Fitting a nanobody to a helical face of NusA

How does a binder cover a surface that mixes greasy side chains with charged ones? On this face of NusA, a probable transcription termination protein from Methanobacteriales, leucine, methionine and alanine lie beside arginines and acidic residues. A nanobody must bury the hydrocarbon without leaving the charges short of partners.

Target sequence, possibly a single domain: MSIKFNSNEIRYIALFESMTGAMVKDCLVDEDHSKVTYVVKNGDMGLAIGKGGSTVNKVKRAVDKGVEIVEHSDDPTVFIKNLLAPAQLKSIKVLKKESGETIATVTADNTNKRIAIGKDGVNIERAKLLANRQHNISNIILK

Starting nanobody: DVQLVESGGGLVQPGGSLRLSCAASESKFSRSIMAWYRQGPGEQRELVAVISRIGYTVYADSVKGRFTISRDNAKNMVYLLMSNLRPEDTAVYYCNRSENRPWGQGTQVTVSS

Numbering is sequential along each chain, rather than by an antibody scheme. The site is mostly helical, taking in parts of target S7 to M19 and K58 to V63, with E31 and D64 in loops. All structures and effects on binding here are computed, reflecting a prediction's assessment of the interface rather than any measurement. Each round substitutes nanobody residues in the running best, initially the starting design.

Round 1. Problem: I33, in CDR1, packs against target Y12, L15 and V63. What does I33L do? Solution: It is expected to enhance affinity and becomes the running best. L33 keeps Y12 and L15, exchanges V63 for R11, and hydrogen bonds to R11 through its backbone, while binder R53 loses a backbone hydrogen bond with target A62. Leucine branches farther from the main chain, which may suit the surface beside R11.

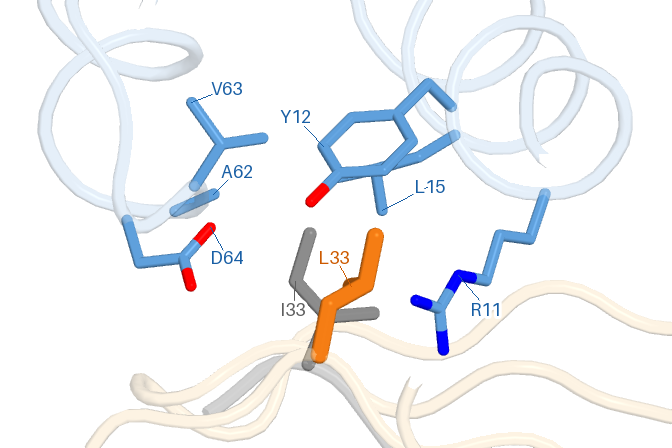
I33L near target R11, Y12, L15 and V63, with the old side chain gray, the new one orange and target residues blue. The close-ups each come from a single predicted structure, whose polar contacts are dashed; only those that persist from model to model count as bonds in the text.

Round 2. Problem: L33 rests on target R11, Y12 and L15. How does L33W fare? Solution: Affinity is expected to fall sharply, so leucine stays. The prediction finds no reliable placement for the nanobody. The rigid double ring of tryptophan is probably too large for this space.

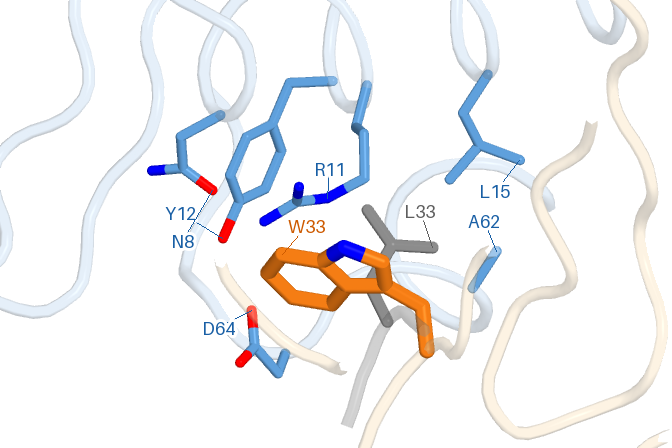
L33W with target R11, Y12, L15 and A62.

Round 3. Problem: The backbone of N96, in CDR3, hydrogen bonds to target R11. What follows from N96Q, which lengthens the side chain by a carbon? Solution: Expected affinity is essentially unchanged, and N96 is kept. Q96 makes the same bond, presumably because a main-chain contact depends little on the length of the amide side chain.

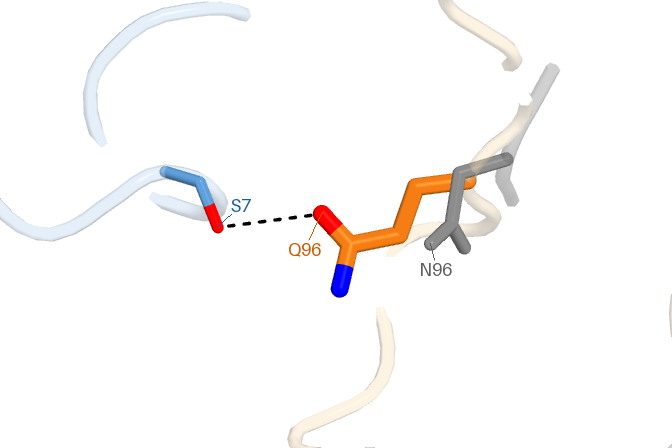
N96Q with target S7.

Round 4. Problem: In CDR2, V50 packs on target R11, and R53 hydrogen bonds to the backbone of target R61 and V63. What happens with V50M and R53M together? Solution: The pair is expected to reduce affinity greatly and is discarded. No dependable complex emerges. Methionine may crowd position 50, and it cannot replace arginine's side-chain hydrogen bonds at 53, but the two effects cannot be separated.

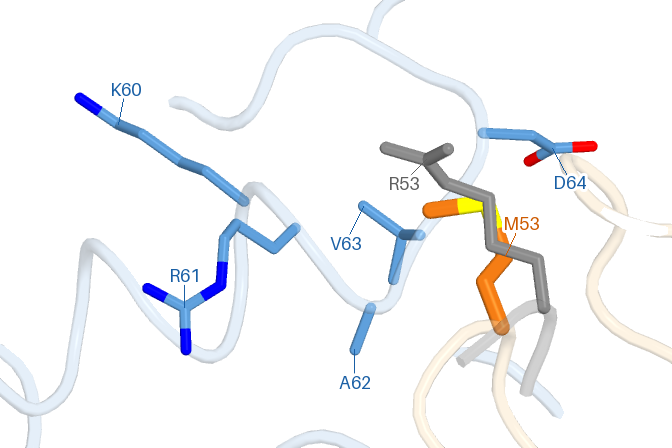
R53M with target R61, A62, V63 and D64.

Round 5. Problem: L33 lies against target R11, Y12 and L15. What is the effect of L33F? Solution: It is expected to leave affinity about level, and the running best retains leucine. F33 preserves those contacts and adds target V63. Binder R53 also regains its backbone bond with A62 and packs on V63 and D64. A single nonpolar ring evidently fits, though the extra contacts bring no clear predicted benefit.

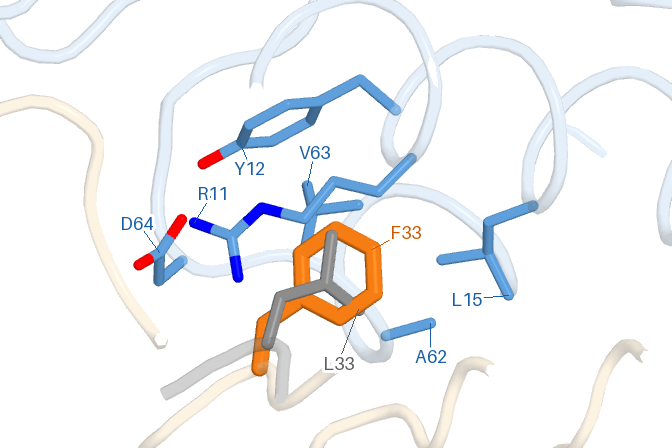
L33F with target R11, Y12, L15 and V63.

Round 6. Problem: Starting again from L33 on target R11, Y12 and L15, what does the small, polar serine of L33S do? Solution: A large reduction in affinity is expected, and the substitution is dropped. The binding arrangement becomes uncertain. Serine probably leaves the patch around Y12 and L15 uncovered, suggesting that this position needs hydrophobic volume.

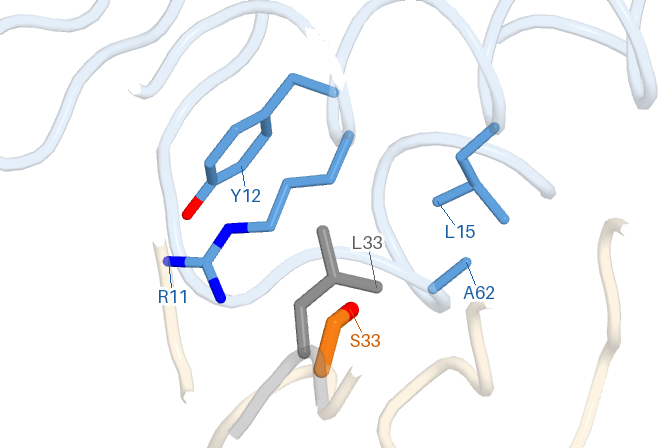
L33S, laid onto the earlier design's pose, with target R11, Y12, L15 and A62.

Round 7. Problem: Y56, in CDR2, packs on target L15, S18 and M19 and hydrogen bonds to both the side chain and backbone of S18. How does Y56R compare? Solution: It is expected to reduce affinity severely, so tyrosine remains. The model cannot dock the variant convincingly. Arginine replaces a flat ring with a flexible cation, plausibly a poor match for a greasy patch near target K58 and R61.

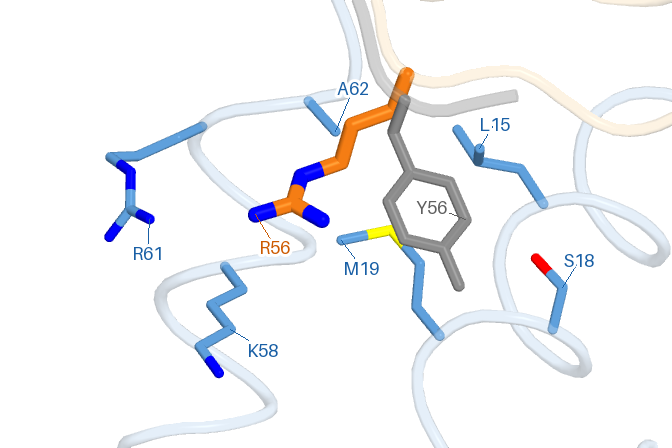
Y56R with target L15, S18, M19, K58 and R61.

Round 8. Problem: R53 hydrogen bonds to the backbone of target R61 and V63, while V58, also in CDR2, packs on target A14, L15 and S18. What comes of R53K with V58A? Solution: Together they are expected to enhance affinity, and both enter the running best. K53 packs on target A62, and A58 touches only A14. Binder V50 gains contact with L15, and the T57 backbone bonds to S18. Binder S52 and Y56 lose L15, and Y56 loses its bond to the S18 backbone. A smaller residue at 58 may let the loop settle differently, but neither substitution can take the credit alone.

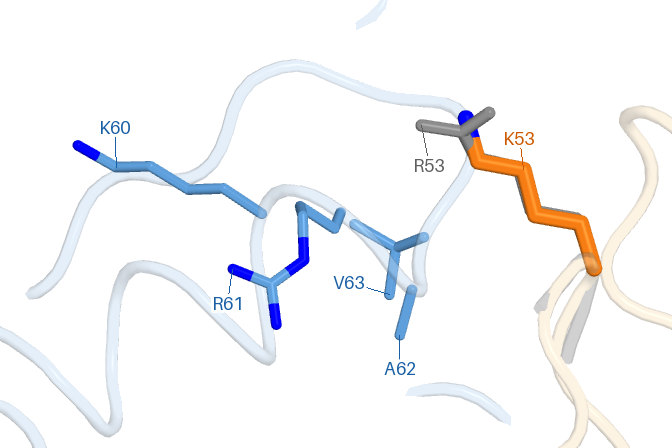
R53K with target K60, R61, A62 and V63.

Round 9. Problem: Y56 now packs on target M19. What does Y56L change? Solution: Affinity is expected to decline, and Y56 is retained. L56 still touches M19, so the contacts do not explain the difference. Tyrosine's broad ring or its hydroxyl may supply something that a plain aliphatic side chain lacks.

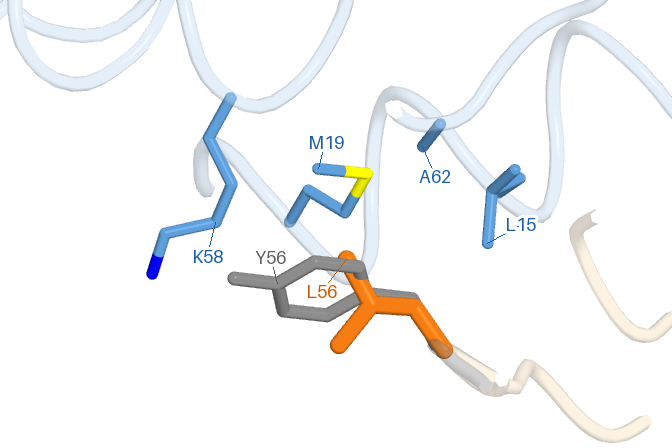
Y56L with target L15, M19, K58 and A62.

Round 10. Problem: A58 packs on target A14, and S98, in CDR3, only grazes target N8, R11 and E31. How do A58L and S98E fare together? Solution: They are expected to reduce affinity substantially, and neither is kept. No trustworthy pose is found. Leucine could be too bulky against the helix, or glutamate could be repelled by target E31. Either might account for the loss.

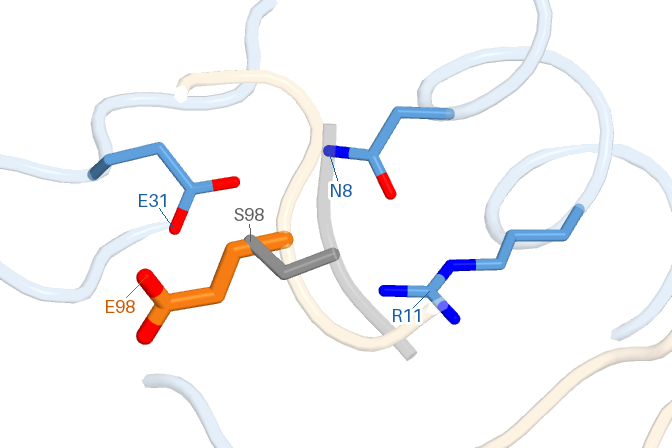
S98E with target N8, R11 and E31.

Round 11. Problem: R101, in CDR3, has no persistent contact with the target. What results from R101G? Solution: The substitution is expected to reduce affinity and is set aside. G101 makes no lasting contact either, but framework residue W103 loses its packing on target S7. Glycine may loosen the loop leading into W103, which would be an indirect effect.

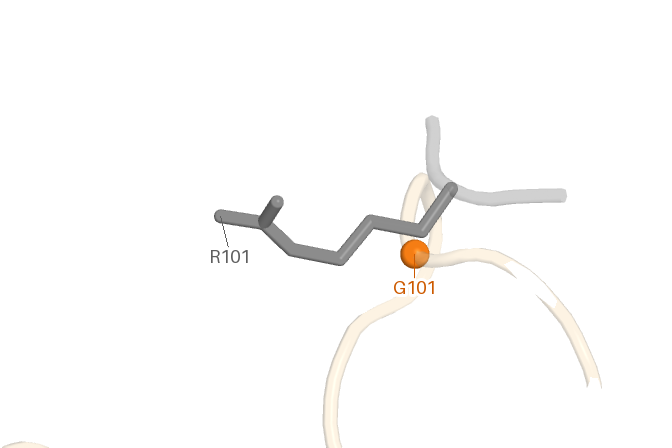
R101G, with no target residue close enough to be drawn.

Round 12. Problem: Binder R31, in CDR1, brushes target D64, and E99, in CDR3, packs on target N8. What do R31L and E99D do? Solution: Enhanced affinity is expected, and the running best takes both. L31 has no stable target contact, and D99 just skims target N8, R11 and E31. These contacts offer no explanation for the gain, and the share of each substitution is unknown.

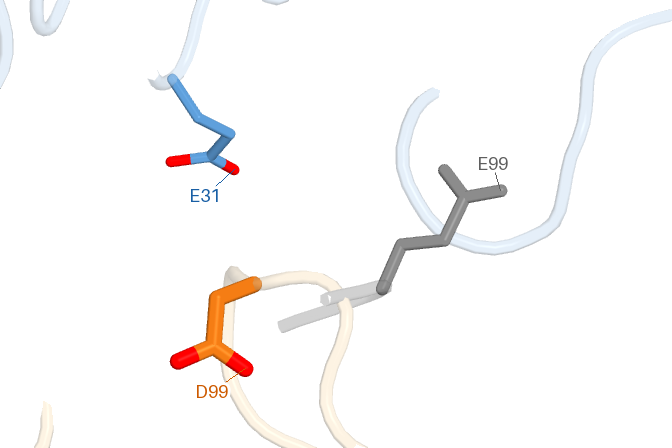
E99D with target E31, the old binder laid onto the new pose.

Round 13. Problem: Binder L31 makes no consistent target contact, while S52, in CDR2, packs on target A62. What is the effect of L31S plus S52A? Solution: Affinity is expected to stay much the same, so the running best stands. S31 lightly touches target D64, and A52 still packs on A62. Unless the effects cancel, neither the leucine at 31 nor the hydroxyl at 52 seems essential.

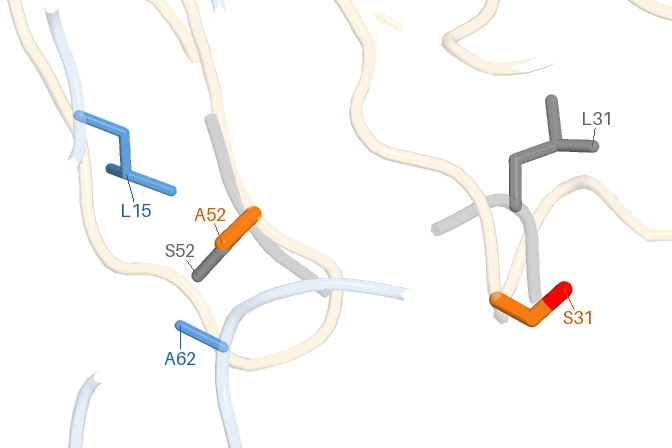
S52A and L31S with target L15 and A62.

Round 14. Problem: S52 sits on target A62, and R101 has no regular partner on the target. What happens when S52A accompanies R101G? Solution: The pair is expected to have little effect on affinity and is not adopted. A52 keeps the A62 contact, and G101 forms no steady one. The penalty from round 11 is not apparent, perhaps because A52 offsets it or because positions 31 and 99 have since changed.

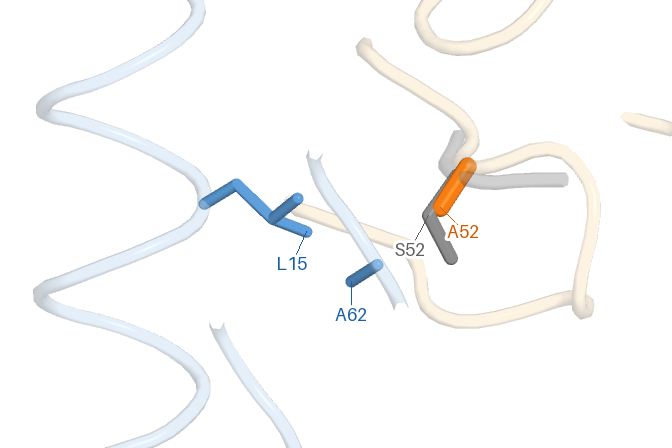
S52A with target L15 and A62.

Round 15. Problem: V50 packs on target R11 and L15. How does V50E fare? Solution: It is expected to reduce affinity steeply, and valine stays. The prediction no longer settles on a credible complex. Although glutamate could in principle pair with R11, burying a carboxylate against L15 probably costs more than that pairing returns.

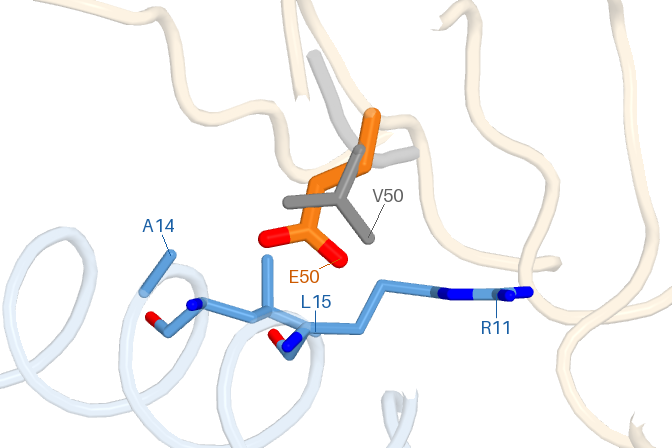
V50E with target R11, A14 and L15.

Round 16. Problem: L33 packs on target R11, Y12 and L15, and Y56 on target M19. What follows from L33I with Y56F? Solution: Lower affinity is expected, and both are declined. I33 trades packing on R11 for V63, though its backbone bonds to R11. F56 touches M19 and A62, and binder S52 regains L15. Round 1 suggests that isoleucine contributes to the decline, which leaves the value of the Y56 hydroxyl unresolved.

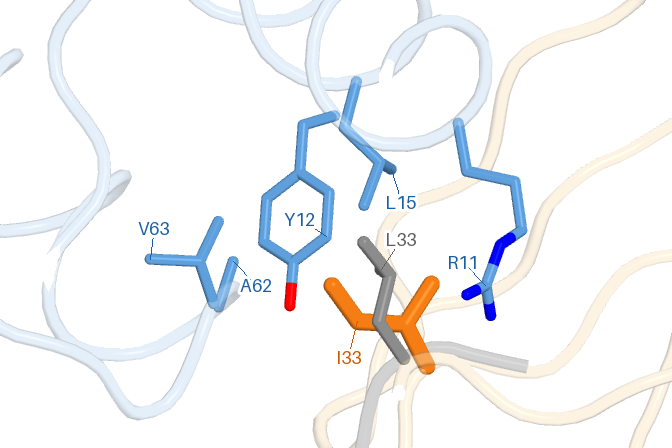
L33I with target R11, Y12, L15 and V63.

Round 17. Problem: L33 covers target R11, Y12 and L15, while D99 has only marginal contact with target N8, R11 and E31. What do L33Y and D99E do together? Solution: A major reduction in affinity is expected, leaving the running best as it is. The variant has no well-supported pose. Since earlier designs accommodate E99, suspicion falls on Y33, whose hydroxyl adds length and polarity to the ring tolerated in round 5. That cause is not isolated, however.

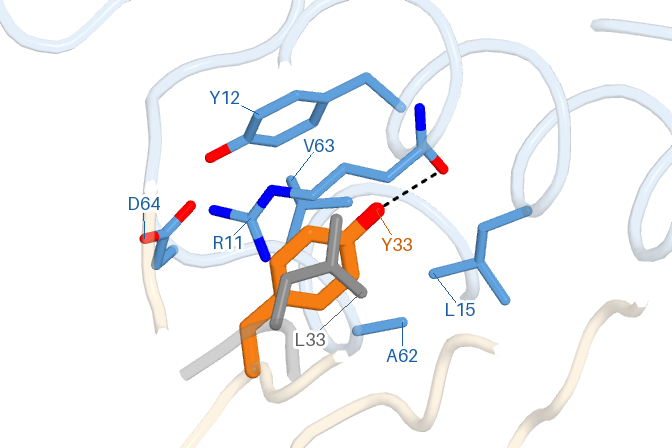
L33Y with target R11, Y12, L15 and V63.

The best design overall comes from round 12 and carries R31L, I33L, R53K, V58A and E99D. It is expected to have much higher affinity than the start, and its predicted interface is moderately confident.

Final nanobody: DVQLVESGGGLVQPGGSLRLSCAASESKFSLSLMAWYRQGPGEQRELVAVISKIGYTAYADSVKGRFTISRDNAKNMVYLLMSNLRPEDTAVYYCNRSDNRPWGQGTQVTVSS

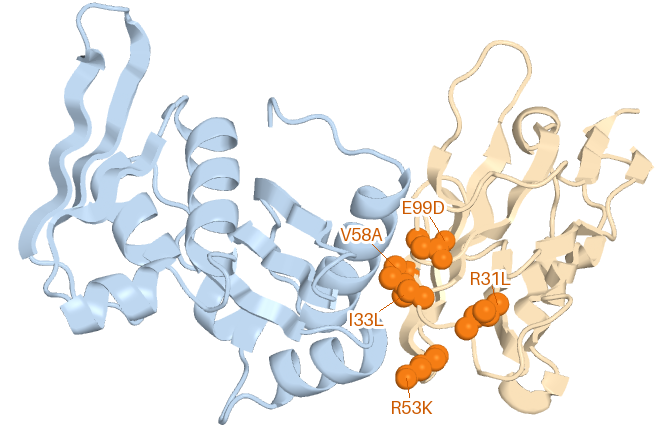
The whole final complex, with the target pale blue, the binder pale orange and side chains that differ from the start as orange spheres.

What does this target want from a binder? The predictions favor nonpolar packing around target R11, Y12 and L15. Binder position 33 suits leucine, with phenylalanine about equal and isoleucine less favorable, while position 50 suits a compact valine. Tyrosine at 56, against target M19, is preferred to leucine or arginine. Alanine at 58, facing target A14, is favored in combination with lysine at 53, which forms a salt bridge with target D64 in the final model. Serine or alanine appears adequate at 52, beside target A62.

Other contacts support this center. Binder A35, Y37, L47 and the R97 backbone engage target R11, while Y37 and W103 rest on target S7, and I54 on target R61 and A62. Binder S32 hydrogen bonds to the backbone of target V63, and the T57 backbone to target S18. L31 and D99 are favored as a pair for reasons the contacts do not reveal.

The predictions argue against tryptophan, serine and probably tyrosine at 33, glutamate at 50 and arginine at 56. They also disfavor the pairs V50M with R53M and A58L with S98E, and give reason for caution with glycine at 101.